A phenylalanine, set on a target helix among leucines and isoleucines, lay in the middle of the site covered by a 65-residue minibinder. The target was an HTH arsR-type domain-containing protein from unclassified Bacteroidota.

Target sequence: MKIVFELTGVNKFQNGGLNGELNGELNKGQQKVFKEIILKPGINASLISKKLNIPFSTVDKHIRVLLKLSIIERRGSKKTGGYYAI

Starting binder: SEEEFEEEEEAMRIMLETFSERELAQAVKAMSPREYAMFVRVFIRMRRRRRAELAREEGEEEEQQ

None of these binders was made or assayed; all structures and effects on binding were computed.

That phenylalanine, target F34, met V40 and F43 on the binder's third helix, while the second helix lay against target K35, I38, L39 and P41. Each round made three substitutions in the incumbent, the best design up to that point.

## Round 1: V40P, R47G, L54V

Binder V40 rested on target L26 and F34, R47 lay against target I71 and I86 and hydrogen-bonded to the S70 backbone, and L54 had no steady partner. Predicted affinity fell sharply, and the variant could not be placed reliably. Proline and glycine both destabilize helices, so the third helix probably suffered along with its contacts.

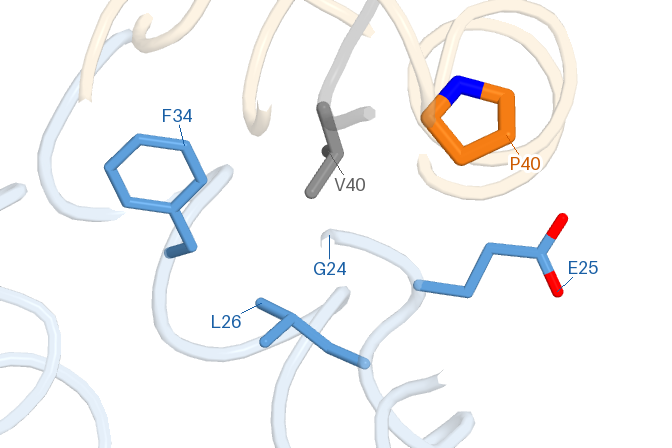
V40P, with the old side chain gray, the new one orange, and target G24, E25, L26 and F34 blue. Throughout, dashed lines are the polar contacts of just the one model drawn; the text goes by what most predictions agree on, which may be fewer bonds.

## Round 2: F39Y, R47G, R48Y

Binder F39 touched target I38, R47 spanned target S70, I71 and I86, and R48 grazed target N23 and L69. The set was computed to be strongly unfavorable, leaving no trustworthy pose. Glycine at 47 was again a suspect, since it offers the two isoleucines no side chain, but the tyrosines could have contributed.

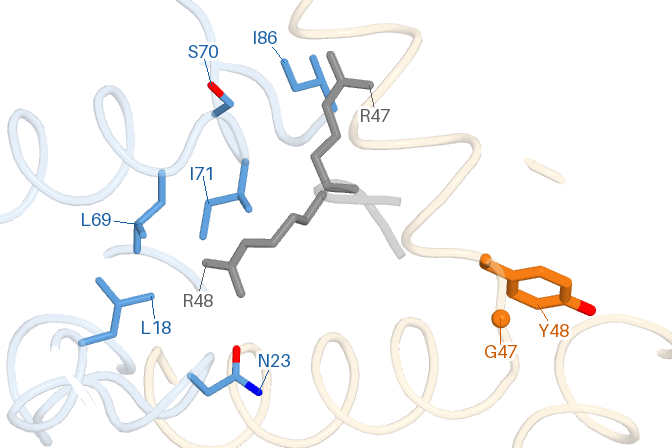
R48Y and R47G near target N23, L69, S70, I71 and I86.

## Round 3: K29M, R47G, R48L

Here the substitution of binder R47, over target I71 and I86, came with two at the margins: K29 brushed target L39, and R48 target N23 and L69. Predicted affinity fell steeply, with no reliable pose. R47G was common to three large losses, which implicated it without isolating it.

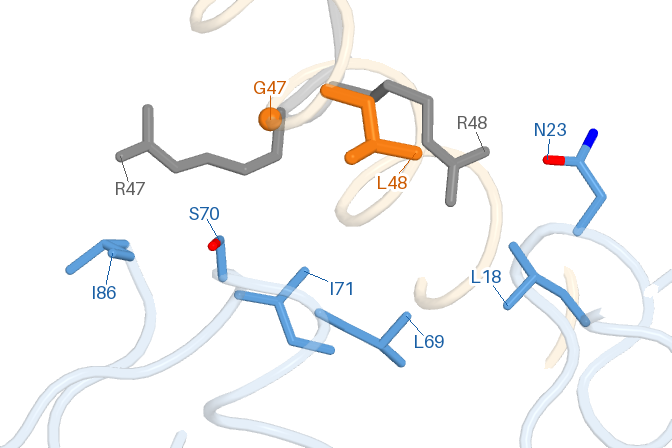
R47G and R48L beside target N23, L69, S70, I71 and I86.

## Round 4: E21D, I44F, R51A

Binder E21 leaned on target P41, I44 sat among target G24, L26 and I71, and R51 hydrogen-bonded to target S70. A large fall in predicted affinity followed. F44 kept the old contacts and added target L69, but D21 hardly reached P41, A51 made no steady contact, and binder R47 left I71. The shorter side chains may have loosened both ends of the interface, or the ring may have crowded R47.

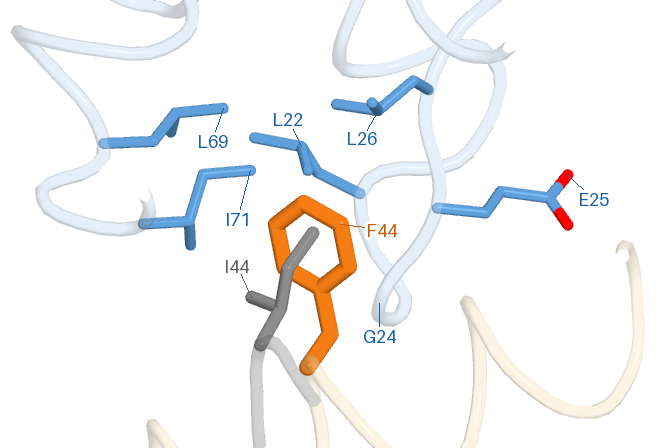
I44F among target G24, L26, L69 and I71.

## Round 5: E21R, A25L, Y36F

Binder E21 and A25 touched target P41 and L39, respectively, while Y36 lay on target Q31 and K35 and hydrogen-bonded to their backbone. The combination was computed to be unfavorable. R21 found no steady partner, L25 moved to target I38, and F36 lost the hydrogen bonds but added I38. Binder F43 and R47 also let go of target A85 and I71, respectively, perhaps because leucine wedged the surfaces apart.

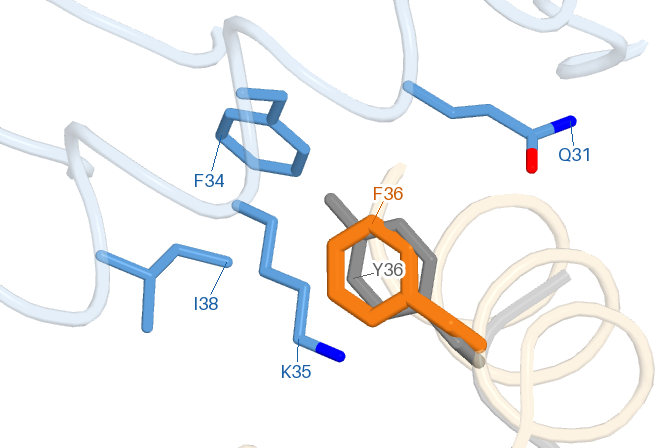
Y36F against target Q31, F34, K35 and I38.

## Round 6: K29R, F43V, R48D

The ring of binder F43 covered target F34, I71, A85 and I86, whereas K29 only skimmed target L39, and R48 target N23 and L69. Predicted affinity fell. In a shifted pose, R29 settled on L39, D48 had no steady contact, and V43 reached only F34 and I71. Valine was probably too small for this hydrophobic patch.

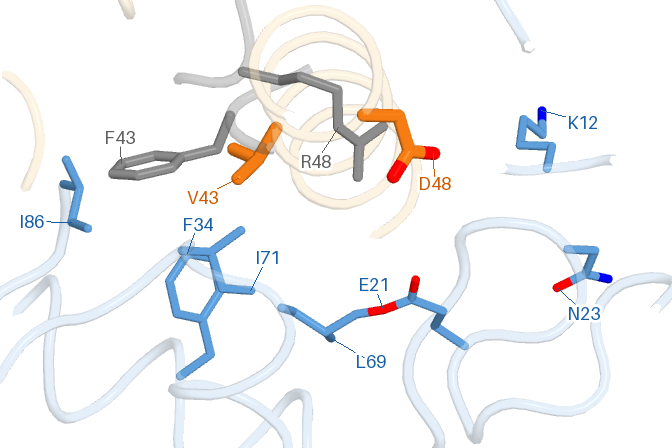
F43V and R48D with target N23, F34, L69, I71 and I86.

## Round 7: L24F, A25L, R48I

Binder L24 lightly touched target I38, A25 sat against target L39, and R48 grazed target N23 and L69. These substitutions were computed to be highly unfavorable. F24 and L25 both pressed on I38, and I48 just reached target L22 and G24. Binder E21 lost target P41, and F43 lost target A85 and I86, suggesting that bulk on the second helix disturbed the fit elsewhere.

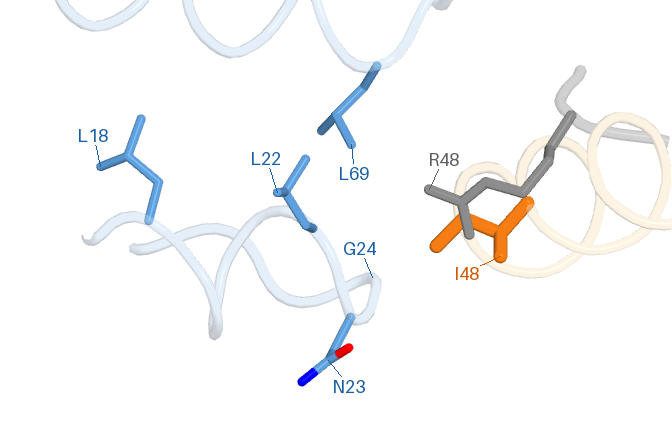
R48I near target L22, N23, G24 and L69.

## Round 8: F43M, I44V, R48Y

Binder F43 contacted target F34, I71, A85 and I86, I44 contacted target G24, L26 and I71, and R48 brushed target N23 and L69. The result was a fall in predicted affinity. The binder moved: M43 retained F34 and I86, V44 traded L26 for target L22 and L69, Y48 met that same pair, and R41 reached G24. The new contacts apparently did not repay the packing given up in the center.

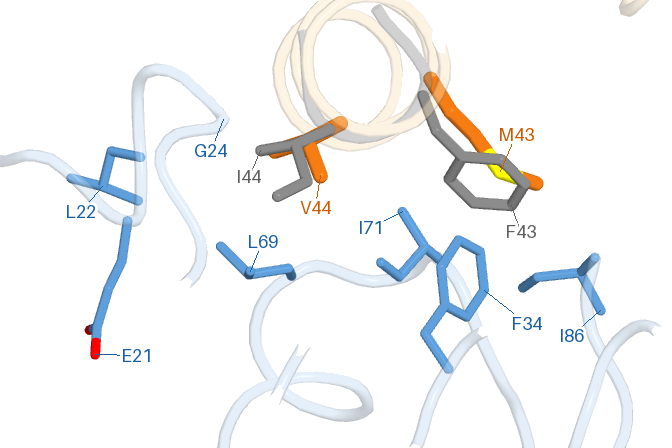
I44V and F43M with target L22, G24, F34, L69, I71 and I86.

## Round 9: E7R, E21K, Y36F

Binder E7 had no steady target contact, E21 touched target P41, and Y36 hydrogen-bonded to the backbone of target Q31 and K35. Predicted affinity rose, and this variant replaced the starting design as the incumbent.

The pose shifted, with F36 nestled among target Q31, F34, K35 and I38, largely nonpolar surroundings that may suit a ring without a hydroxyl. Yet K21 approached the like charge of target R75, binder F43 lost target A85 and I86, and I44 lost target G24. Y36F had also been part of the loss in round 5, so neither it nor the contacts fully explained the gain.

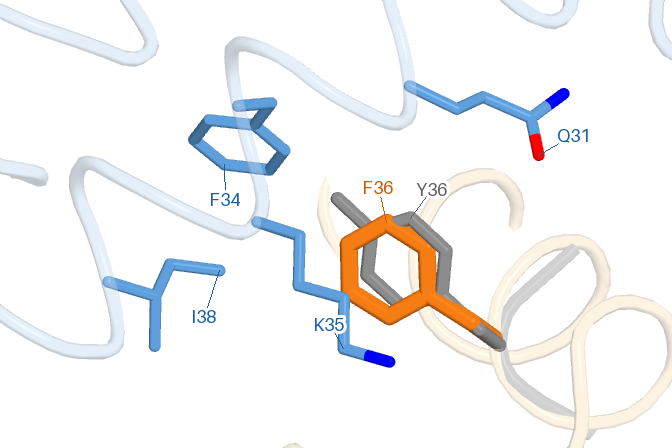
Y36F amid target Q31, F34, K35 and I38.

## Round 10: F19W, F36N, R47I

Binder F19, in a loop, had no steady partner; F36 lay among target Q31, F34, K35 and I38; and R47 now touched target I86 and hydrogen-bonded to its backbone. Predicted affinity fell far below the incumbent's, and no dependable pose emerged. Exchanging a well-packed ring for a small polar amide at 36 was a plausible cause.

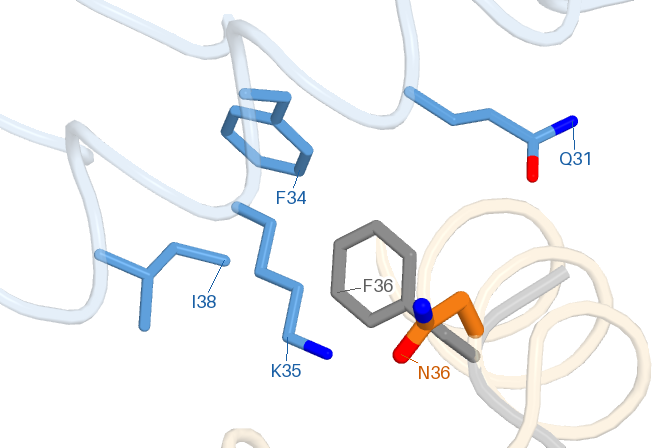
F36N beside target Q31, F34, K35 and I38.

## Round 11: M12F, M38I, F43Y

Neither binder methionine steadily contacted the target, while F43 rested on target F34 and I71. The trio was computed to be favorable and was carried forward. Y43 kept both contacts, reached target I86 and hydrogen-bonded to its backbone, and binder I44 regained target G24. Tyrosine probably helped by preserving the ring while adding a polar tip, although F12 and I38, still off the interface, could have acted through the fold.

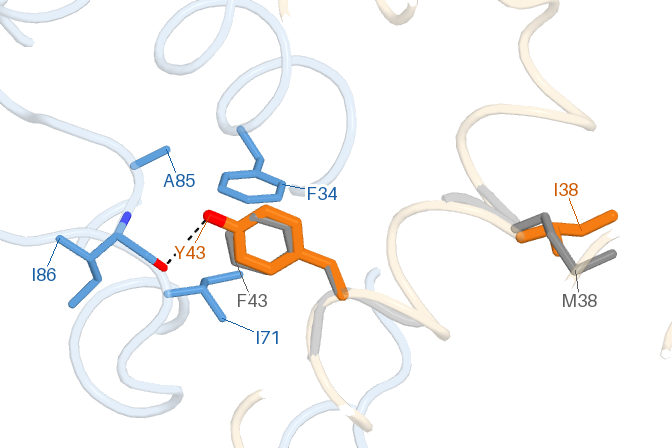
F43Y and M38I with target F34, I71, A85 and I86.

## Round 12: V28E, A37L, R48L

Binder V28 was tucked against target K35 and I38, A37 grazed target Q31, and R48 skimmed target E21 through G24 and L69. Predicted affinity fell heavily, and the binder had no credible placement. Despite the nearby lysine, glutamate may have been a poor match for a spot lined by isoleucine and the lysine's hydrocarbon stem.

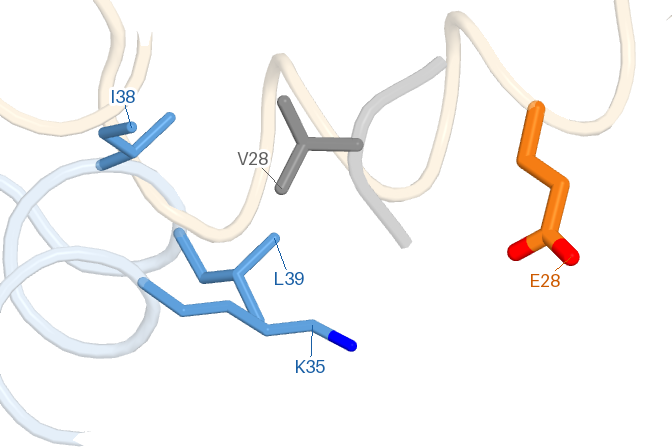
V28E facing target K35, I38 and L39.

## Round 13: F36K, R48M, R51Q

Binder F36 engaged target Q31, F34, K35 and I38. The arginines made only glancing contacts, R48 with target E21 through G24 and L69, and R51 with target L69 and S70. The change was computed to be very unfavorable, with no reliable pose. Lysine at 36 removed the ring and would put a positive charge beside target K35, both likely costs.

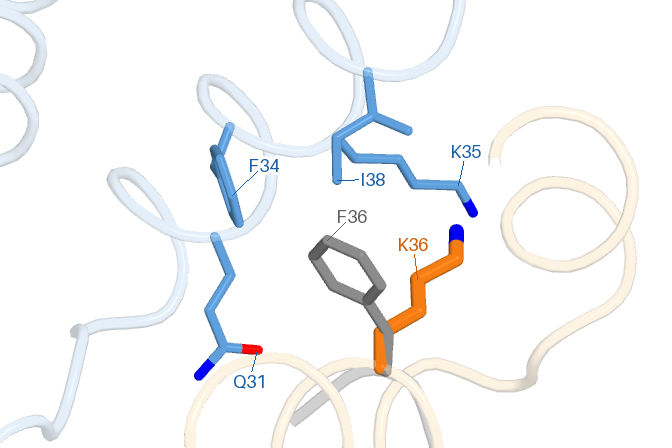
F36K next to target Q31, F34, K35 and I38.

## Round 14: F5R, E35Q, R47M

Binder F5 and E35 lacked steady target contacts, while R47 lay across target I71 and I86 and hydrogen-bonded to the I86 backbone. A rise in predicted affinity made this variant the incumbent.

M47 stayed on both isoleucines, suggesting that a long nonpolar reach mattered more here than charge. Binder K21 gained a hydrogen bond to the I86 backbone, while Y43 lost both its bond and its packing there. R5 and Q35 remained off the interface, though their share in the gain could not be separated.

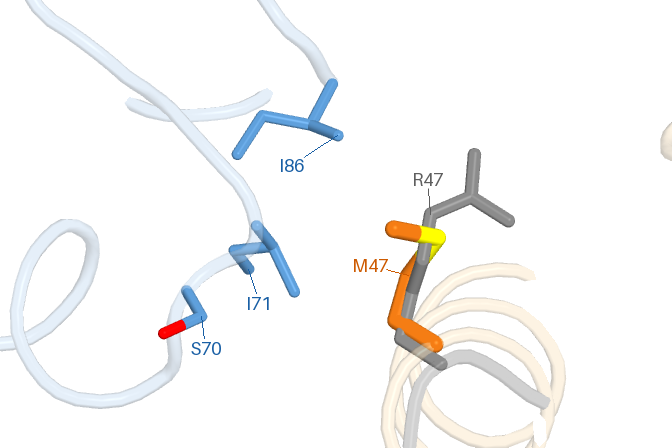
R47M over target S70, I71 and I86.

## Round 15: K29A, R34S, E62A

Binder K29 brushed target L39, and binder R34 and E62 had no steady partners. Predicted affinity was essentially unchanged, and the incumbent stayed. A29 still brushed L39, and the other two positions remained out of contact, so these side chains seemed to matter little. Binder R48 lost a hydrogen bond to the backbone of target L22 at no evident cost.

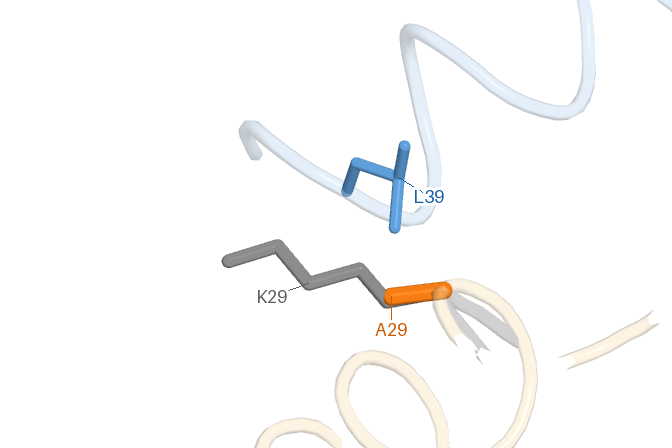
K29A beside target L39.

## Round 16: V28R, A37G, Y43N

Binder V28 sat against target K35 and I38, A37 lightly touched target Q31, and Y43 covered target F34 and I71. Predicted affinity fell a long way, and the pose became uncertain. Each substitution offered a possible reason: a like charge near K35, a helix-weakening glycine, and the loss of the central ring.

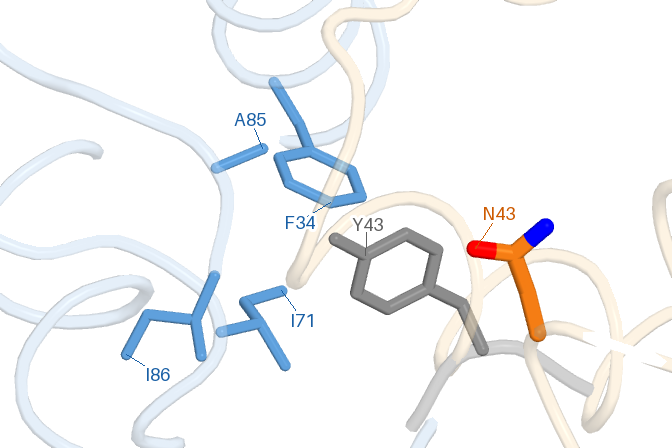
Y43N near target F34, I71, A85 and I86.

## Round 17: A25W, V28Y, M47L

Binder A25 fitted against target I38 and L39, V28 against target K35 and I38, and M47 against target I71 and I86. Together the substitutions were computed to be strongly unfavorable. W25 touched L39 and hydrogen-bonded to its backbone, Y28 kept only I38, and L47 only I71.

Binder M31 and R51 gained hydrogen bonds to target K35 and S70, respectively, but K21 lost its bond to I86 and Y43 left I71. The large rings probably propped the binder away from the hydrophobic surface, at a cost the new bonds did not offset.

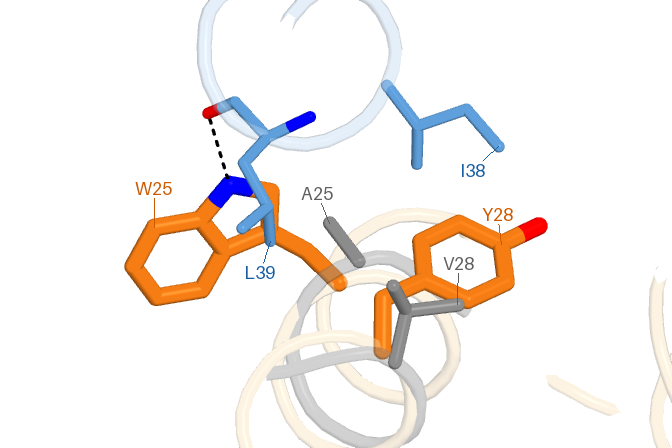
V28Y and A25W against target I38 and L39.

## Round 18: P33I, Y43I, R48V

Binder P33 grazed target Q31, Y43 lay on target F34 and I71, and R48 hydrogen-bonded to the backbone of target E21 and L22. There was a steep fall in predicted affinity, and no convincing pose. Losing the ring and the arginine's bonds may have combined with the poor helix propensity of beta-branched side chains.

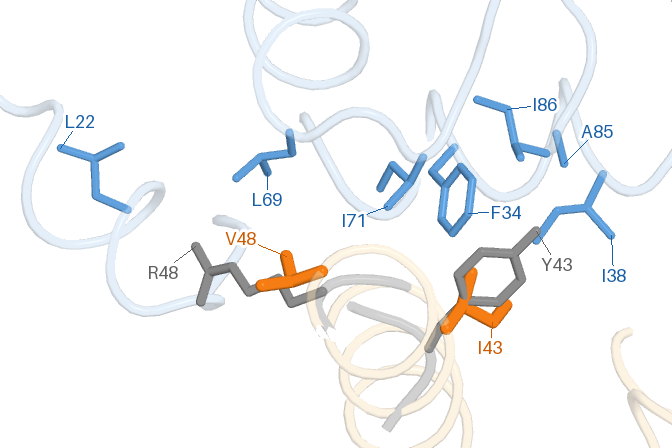
Y43I and R48V with target L22, F34, L69, I71 and I86.

## The overall best design

The incumbent from round 14 finished best, carrying F5R, E7R, M12F, E21K, E35Q, Y36F, M38I, F43Y and R47M. Its predicted affinity was far above that of the starting design, and its interface was modelled with confidence.

Final binder: SEEEREREEEAFRIMLETFSKRELAQAVKAMSPRQFAIFVRVYIRMMRRRRAELAREEGEEEEQQ

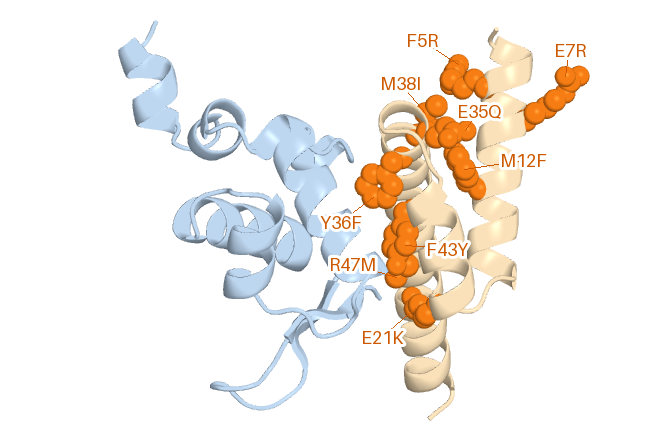
The final complex, with the target pale blue, the binder pale orange, and side chains that differ from the start as orange spheres.

## What the predictions favored

Because substitutions came in threes, preferences at single positions remained inferences. The predictions favored a hydrophobic stripe along the binder's third helix: phenylalanine at 36 against target Q31, K35 and I38; an aromatic ring at 43 over target F34 and I71; V40 and I44 beside target L26; and a long, unbranched side chain such as methionine at 47 across target I71 and I86. On the second helix, they favored the compact A25 and V28 against target K35, I38 and L39. At the rim, binder K21, R48 and R51 supplied long polar side chains that reached the target backbone at I86, at E21 and L22, and at L69, respectively.

The predictions went against designs with proline or glycine in the middle of the third helix, bulky residues at 25, large or charged ones at 28, or no ring at 36 or 43. Every variant that replaced binder R48 also lost predicted affinity, so the arginine was the safer choice there.